Minibinder design against a DUF190 domain-containing protein

Target sequence, from Gammaproteobacteria: MQGYQLTFITQQGRRHQGQPICDWLLEEARRLGVRGATALAASEGFGQSGRLHSMHFFELADQPQEILMAVDPEQSERLFESIRQAGVRLFYMKVPIEFGVLGADESSS

Starting minibinder, 92 residues: SRRENIKQFIKDLEAGIKANSDEESLHKLLAQLAILQQQPGAEEFIIEGVKKNYELLKGKYEKLIKVSPHKEKLKAILKSLEENVKDYLAEN

Modelled complex:
């Protein structure tokens, strides 16, 4: 199917209504029927001490928290609307993709 | 101090962008620029740091696009980056 890979970038310690914004965003995606979302962080990789980041942009030592998901166009529109309604500002990247599930014949659905 | 740490962050980001040109490095630097845009209290030096580093990063993406097999992906990323920075500057 055609859709988008969305990548949202925030800080690990950032919160919305008392919960980590990553958790809030993942719950919103799940509510909208998004089948797969992954949270990535520097500490998730353990020792992601990529020297190019020189490390640790020190007082901003919260590493970037990336949330990746594959969405169809309707889910994308609804997710961005939900984010706007919540008053949350998120840095995003929106890349057109084709995606699907192996082992299910998409032509038969 | 927080102000001095943010100034150092901006310098580190600039140096990183100047020193790197590969897709993986640019993605990580883009993420750091995103973090800079999320700092509360957008003082003028932060706003200027975002502007300067966006232009540097944009130039690196434009060069990468010319040689990469992932041109359409990179163009979409660059478009998103431009949109995010434009919105940031409009807010501040």
């Amino acid at each position: 199917m055609q859709g988008y890979q969305l990548t949202f970038i925030t800080q690990q310690g950032r919160r919305h209504q008392g919960q980590p914004i990553c958790d809030w965003l993942l719950e919103e995606a799940r509510r909208l029927g998004v089948r797969g979302a992954t949270a990535l962080a520097a500490s998730e990789g353990f020792g992601q001490s990529g020297r190019l980041h020189s490390m640790h942009f020190f007082e901003l030592a919260d590493q970037p928290q990336e949330i990746l998901m594959a969405v169809d166009p309707e889910q994308s529109e609804r997710l961005f609307e939900s984010i706007r309604q919540a008053g949350v500002r998120l840095f995003y990247m929106k890349v057109p993709i084709e995606f699907g599930v192996l082992g299910a014949d998409e032509s038969s659905s | 101090s927080r102000r001095e740490n943010i100034k150092q962050f901006i310098k580190d980001l600039e140096a990183g962008i100047k020193a790197n040109s590969d897709e993986e490095s640019l993605h990580k630097l883009l993420a750091q620029l995103a973090i800079l845009q999320q700092q509360p209290g957008a003082e003028e030096f932060i706003i200027e740091g975002v502007k300067k580093n966006y232009e540097l990063l944009k130039g690196k993406y434009e060069k990468l696009i010319k040689v990469s097999p992932h041109k359409e992906k990179l163009k979409a990323i660059l478009k998103s980056l431009e949109e995010n920075v434009k919105d940031y500057l409009a807010e501040n």

The site lies mainly on the target's strands, where Ile9, Pro64, Phe91, Tyr92, Met93 and Val95 offer nonpolar surface, with Gln11, Glu66 and the loop residues Arg14 and Arg89 as polar partners. The binder meets it chiefly with helices 2 and 4. Nothing here has been assayed: all structures and effects on binding are computed predictions. Each mutant is built on, and compared with, the working design, meaning the best one so far.

1. K73Y. Binder Lys73, in helix 4, rests against target Val95. No effect on affinity is expected from K73Y, and the change is not kept. Tyrosine lies against the same valine and finds no new partner, which suggests that its ring offers no more here than the hydrocarbon stem of lysine.

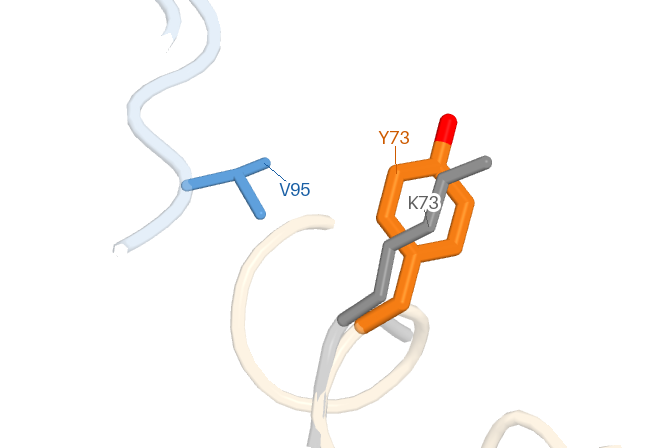
K73Y beside target Val95, with the old side chain in gray, the new one in orange and the target in blue. Dashes in these pictures mark polar contacts in a single prediction; the text goes by what most predictions agree on, which may be fewer bonds.

2. Q37V. Binder Gln37, in helix 2, hydrogen-bonds to target Arg89 and leans on target Phe91. Q37V is flagged as probably tighter in the prediction, and it becomes the working design. Valine gives up the hydrogen bond but stays on Phe91. A compact nonpolar group may suit the aromatic ring in this setting, though the contacts alone do not explain the gain.

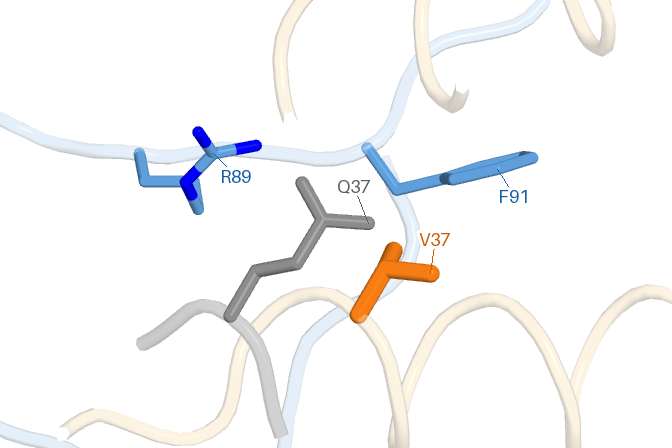
Q37V with target Arg89 and Phe91.

3. E24A+A31I+Y88F. In the binder's helix 2, Glu24 has no lasting target contact and Ala31 touches target Ile9; in helix 4, Tyr88 grazes target Arg89. When these changes are applied, binding is predicted to strengthen, and all three are carried forward. Ile31 reaches target Pro64 and Glu66 as well as Ile9, while Ala24 makes no steady contact and Phe88 only brushes Arg89. The binder shifts, and its Phe9 leaves target Leu60. Better filling of the space over the strands by isoleucine is a plausible reason, but no single change can be credited.

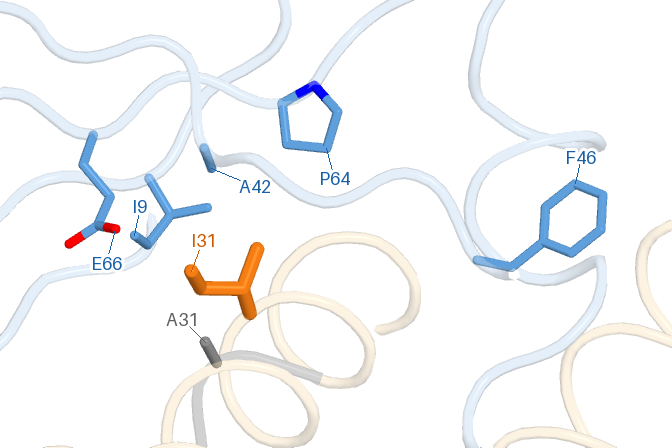
A31I with target Ile9, Ala42, Phe46, Pro64 and Glu66.

4. A76L. Binder Ala76, in helix 4, sits against target Val95. The A76L form is predicted to perform far worse than the working design and is dropped. Leucine adds target Pro96, and binder Ile6 and Phe9 pick up target Leu60. However, the binder moves: Ile31 loses target Glu66, Gln38 loses target Leu90, and Lys73 loses target Val95. Leucine is probably too bulky for this close approach, so its local gain comes at the expense of the wider fit.

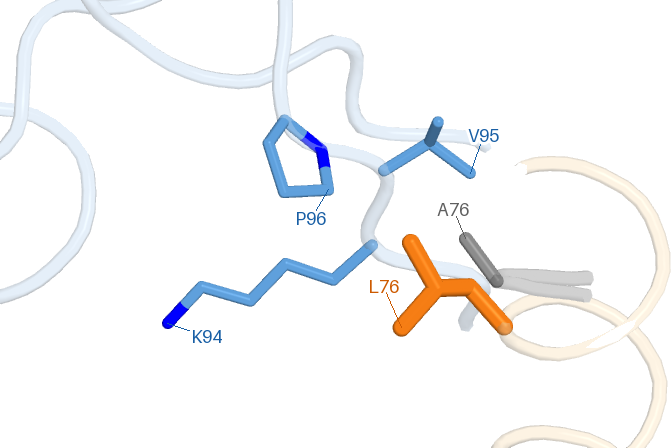
A76L with target Lys94, Val95 and Pro96.

5. N84S. Binder Asn84, in helix 4, lies against target Phe91 and Tyr92 and hydrogen-bonds to the Tyr92 backbone. N84S produces much looser predicted binding and is not kept. Serine retains only Phe91. Binder Glu83 also loses its hydrogen bond to target Tyr92, and binder Val37 comes off target Phe91. Serine is polar, but seems too short to reach the strand's backbone as the asparagine amide does.

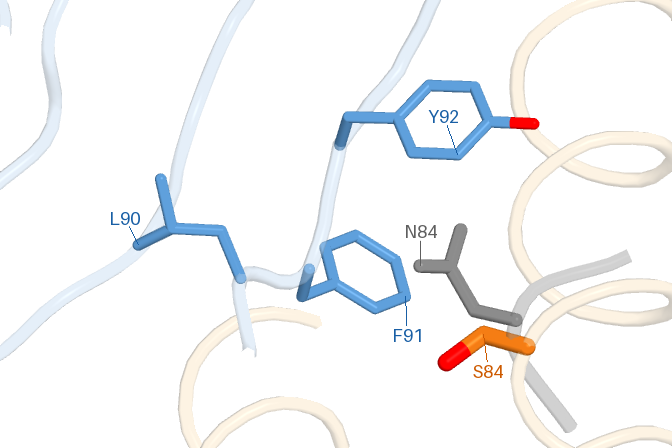
N84S with target Leu90, Phe91 and Tyr92.

6. V37Q. Binder Val37 rests on target Phe91, and this change restores the starting residue. The expected effect of V37Q on affinity is negligible, so valine stays. Glutamine also lies on Phe91, while binder Ile31 loses target Pro64 and binder Gln38 loses target Leu90 and Phe91. The earlier advantage of valine does not reappear, so it may depend on the surrounding residues, which have since changed.

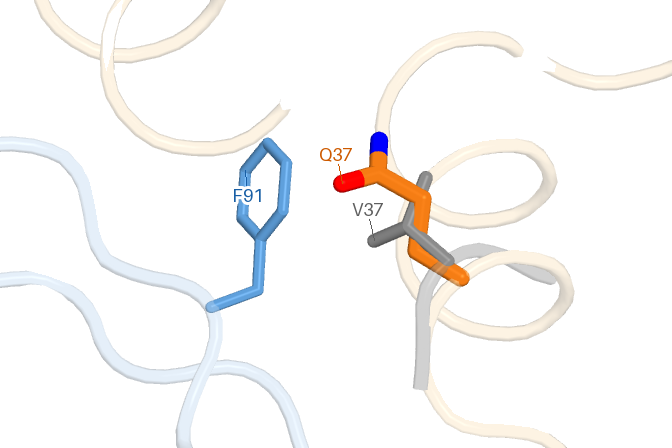
V37Q with target Phe91.

7. N5W. Binder Asn5, in helix 1, touches target Phe58. N5W is flagged as probably indistinguishable from the working design in predicted binding and is not adopted. Tryptophan finds no steady partner, although binder Phe9 gains target Leu60 and the backbone of binder Val37 hydrogen-bonds to target Arg89. The Phe58 contact appears dispensable, and a large ring near an aromatic residue does not necessarily settle against it.

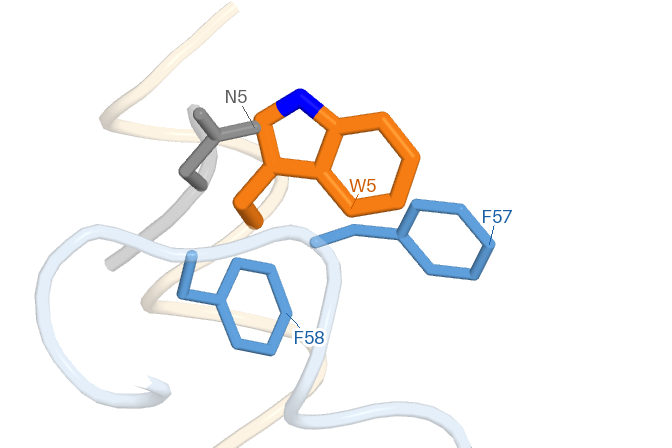
N5W with target Phe57 and Phe58.

8. N84F. Binder Asn84 contacts target Phe91 and Tyr92, including the hydrogen bond to the Tyr92 backbone. With N84F applied, binding is expected to weaken greatly, and asparagine is retained. Phenylalanine covers target Leu90, Phe91 and Tyr92 but cannot make that bond. The binder shifts and its Val37 leaves Phe91; new contacts elsewhere, including a salt bridge from binder Asp12 to target Arg51, do not compensate. Both a small polar and a large nonpolar replacement lose the backbone bond, which points to it as the likely requirement.

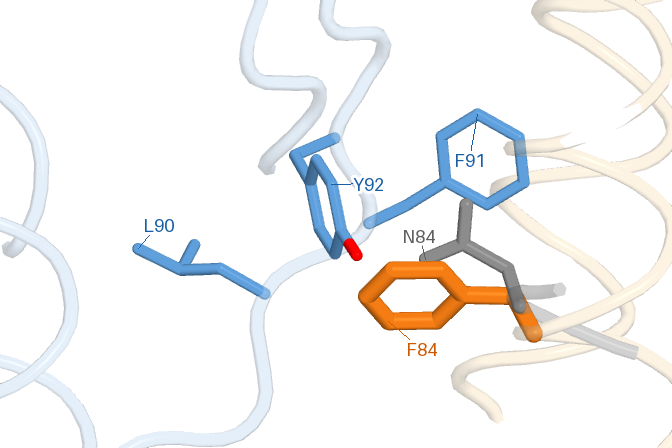
N84F with target Leu90, Phe91 and Tyr92.

9. N5E+V37Q+H70K. Binder Asn5 touches target Phe58 and binder Val37 touches target Phe91, while His70, in a binder loop, has no stable contact. This form is predicted to perform on a par with the working design, and none of the changes is kept. Glu5 only skims target Leu60, Gln37 stays on Phe91, and Lys70 remains free. Binder Gln38 again loses target Leu90 and Phe91. The new charges find no partners, which may be why they make little difference.

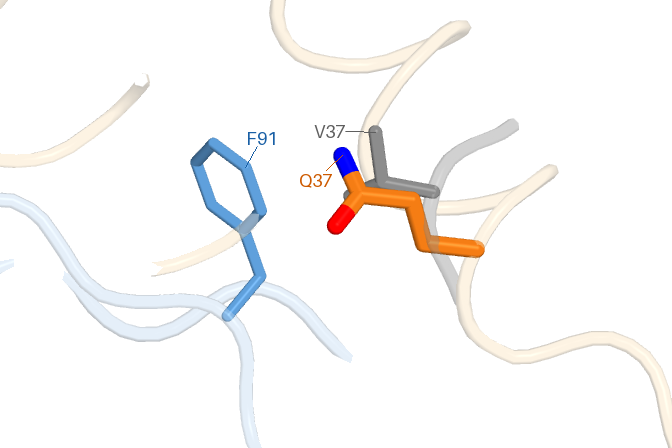
V37Q, one of this mutant's changes, with target Phe91.

10. Q8W. Binder Gln8, in helix 1, has no persistent contact with the target. Compared with the working design, Q8W produces equivalent predicted binding and is set aside. Tryptophan just reaches target His56. The binder shifts, with its Phe9 gaining target Phe57 and its Ile31 losing target Pro64. The ring probably buries too little surface to matter.

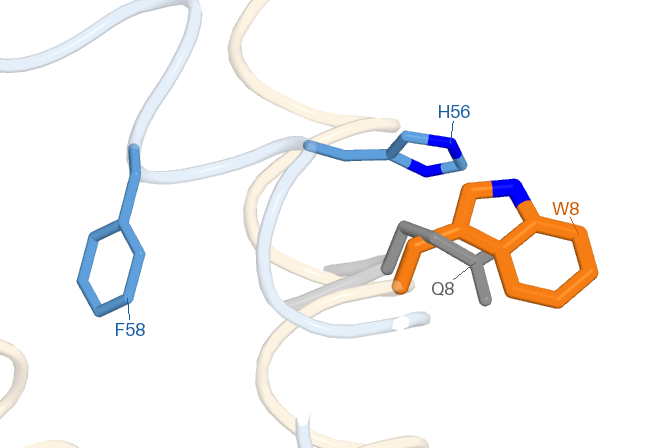
Q8W with target His56 and Phe58.

11. L81V. Binder Leu81, in helix 4, sits on target Phe91. No effect on affinity is expected from L81V, and leucine stays. Valine keeps the contact, and binder Gln38 gains a hydrogen bond to the backbone of target Phe91. Either aliphatic side chain seems sufficient to cover this part of the ring.

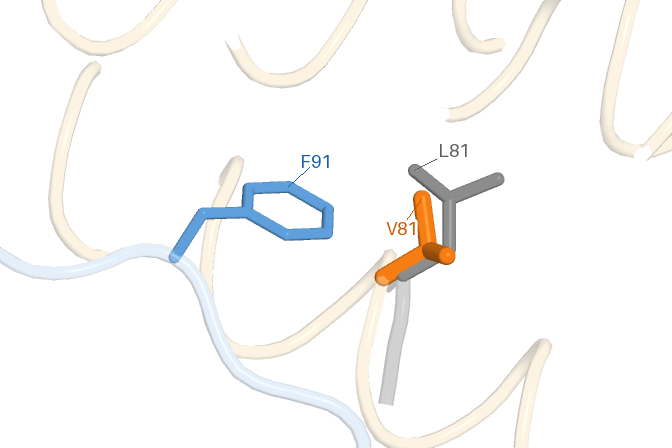
L81V with target Phe91.

12. Q39R. Binder Gln39, in the loop after helix 2, lightly touches target Glu59. The prediction flags Q39R as probably no different from the working design, and it is not carried forward. Arginine is equally marginal against Glu59, and binder Gln38 loses target Leu90. The opposite charges form no salt bridge, perhaps because both remain well solvated at the rim of the interface.

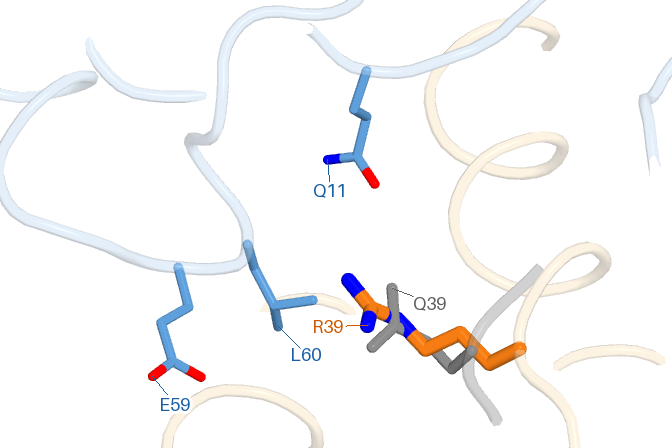
Q39R with target Gln11, Glu59 and Leu60.

13. K28P+Q38G+S80T. In the binder's helix 2, Lys28 has no steady contact, while Gln38 hydrogen-bonds to target Arg14 and the Ile9 backbone and lies against target Leu90 and Phe91. Binder Ser80, in helix 4, touches target Met93 and hydrogen-bonds to the target's Lys94 backbone. When these changes are applied, binding is predicted to weaken sharply, and all are discarded. Gly38 only grazes target Arg89. Thr80 contacts target Tyr92, Met93 and Lys94 but lacks the hydrogen bond. Pro28 stays off the target, the binder shifts, and its Ile31 loses target Pro64. The missing hydrogen bonds could explain the loss, as could proline and glycine destabilizing helix 2; this mutant cannot separate the causes.

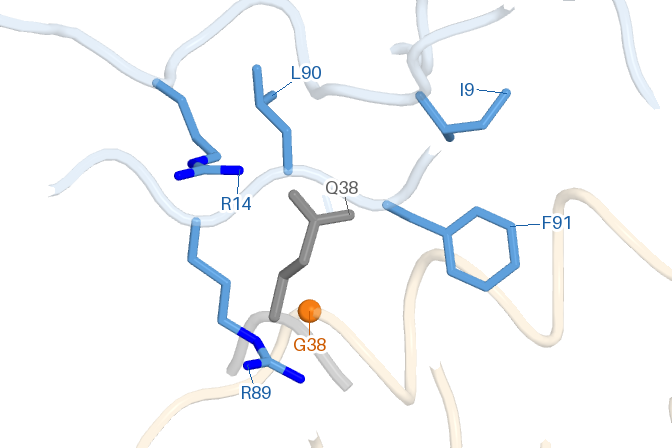
Q38G with target Ile9, Arg14, Arg89, Leu90 and Phe91.

14. E91M. Binder Glu91, at the end of helix 4, forms a salt bridge with target Arg89. The E91M form is predicted to perform about as well as the working design, and glutamate is retained. Methionine lies against the arginine instead. Either the salt bridge contributes little, or nonpolar contact with the long side chain makes up for it.

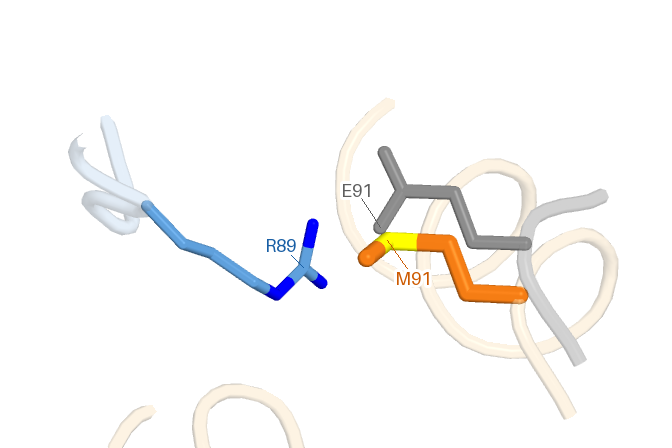
E91M with target Arg89.

15. D12E+I31V+V37Q. Binder Asp12, in helix 1, has no lasting contact; binder Ile31 touches target Ile9, Pro64 and Glu66; and binder Val37 touches target Phe91. Together the changes produce equivalent predicted binding and are not kept. Glu12 reaches target Phe58, and Val31 holds Ile9 and Pro64 but lets go of Glu66. Gln37 stays on Phe91, with its backbone hydrogen-bonded to target Arg89, while binder Gln38 loses target Leu90 and Phe91. Valine may preserve enough of the nonpolar fit at position 31, although the changes could also offset one another.

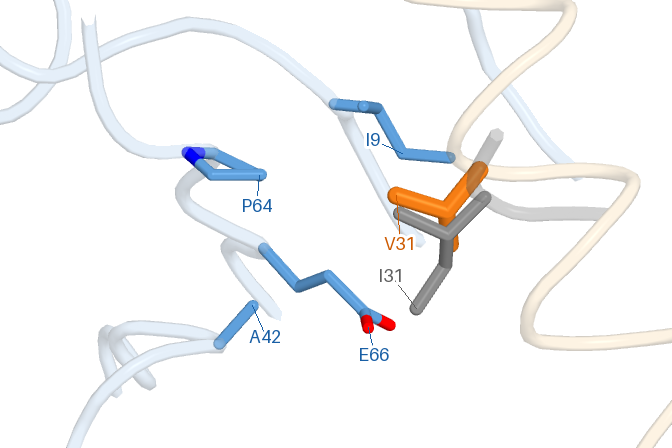
I31V with target Ile9, Ala42, Pro64 and Glu66.

16. N5K+I31A+F88Y. Binder Asn5 touches target Phe58, binder Ile31 spans target Ile9, Pro64 and Glu66, and binder Phe88 brushes target Arg89. The predicted effect on affinity is detrimental, and the changes are dropped. Lys5 only skims target Glu59, and Tyr88 stays marginal on Arg89. Ala31 loses Pro64 and hardly reaches Ile9 or Glu66. Binder Ile6, Phe9 and Gln39 gain target Leu60, while binder Gln38 loses target Leu90. Thinner packing at position 31 is the likeliest cause, consistent with mutant 3, but that change is not isolated.

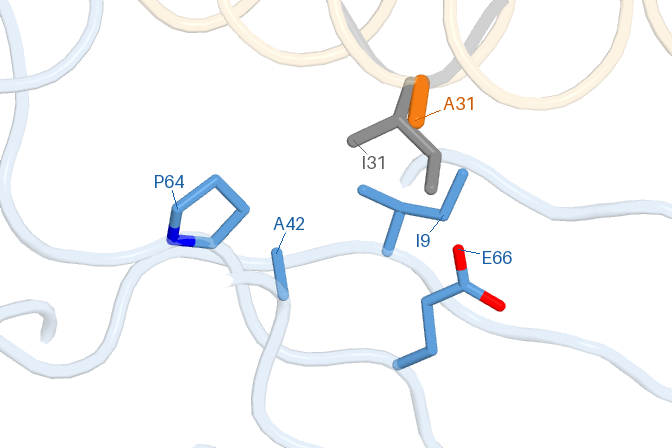
I31A with target Ile9, Ala42, Pro64 and Glu66.

The best design overall is mutant 3, which carries E24A+A31I+Q37V+Y88F relative to the start. It is predicted to bind far better than the starting design, and its interface is modelled with confidence.

Final sequence: SRRENIKQFIKDLEAGIKANSDEASLHKLLIQLAILVQQPGAEEFIIEGVKKNYELLKGKYEKLIKVSPHKEKLKAILKSLEENVKDFLAEN

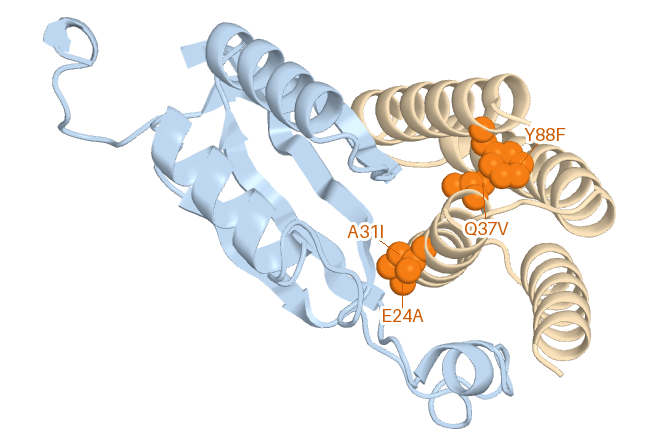
The final complex, with the target in pale blue, the binder in pale orange and the side chains that differ from the start as orange spheres.

The predictions favor a binder that covers the target's nonpolar strand surface and hydrogen-bonds to its exposed backbone. Binder Leu30, Ala34, Val37 and Leu81 surround target Phe91, binder Ile77 meets target Met93, and binder Ile35 meets target Gln11 and Pro64. Position 31 appears to want a branched aliphatic side chain, isoleucine or perhaps valine, over target Ile9 and Pro64, though this evidence comes from combined changes. Position 81 accepts leucine or valine, and position 37 accepts valine or glutamine in the final background.

The clearest polar preference is binder Asn84, whose amide reaches the backbone of target Tyr92. Binder Gln38 and Ser80 also bond to the target's backbone and are worth preserving, although they are changed only together. Position 76 favors a small residue, alanine, against target Val95.

The changes to avoid are bulk at position 76, loss of the amide at 84 and, less certainly, proline or glycine in helix 2. The substitutions tried at binder positions 5, 8, 12, 39, 70, 73 and 91 bring no predicted gain. Extra contacts at the rim appear to be worth less than a close fit on the strands with the backbone hydrogen bonds intact.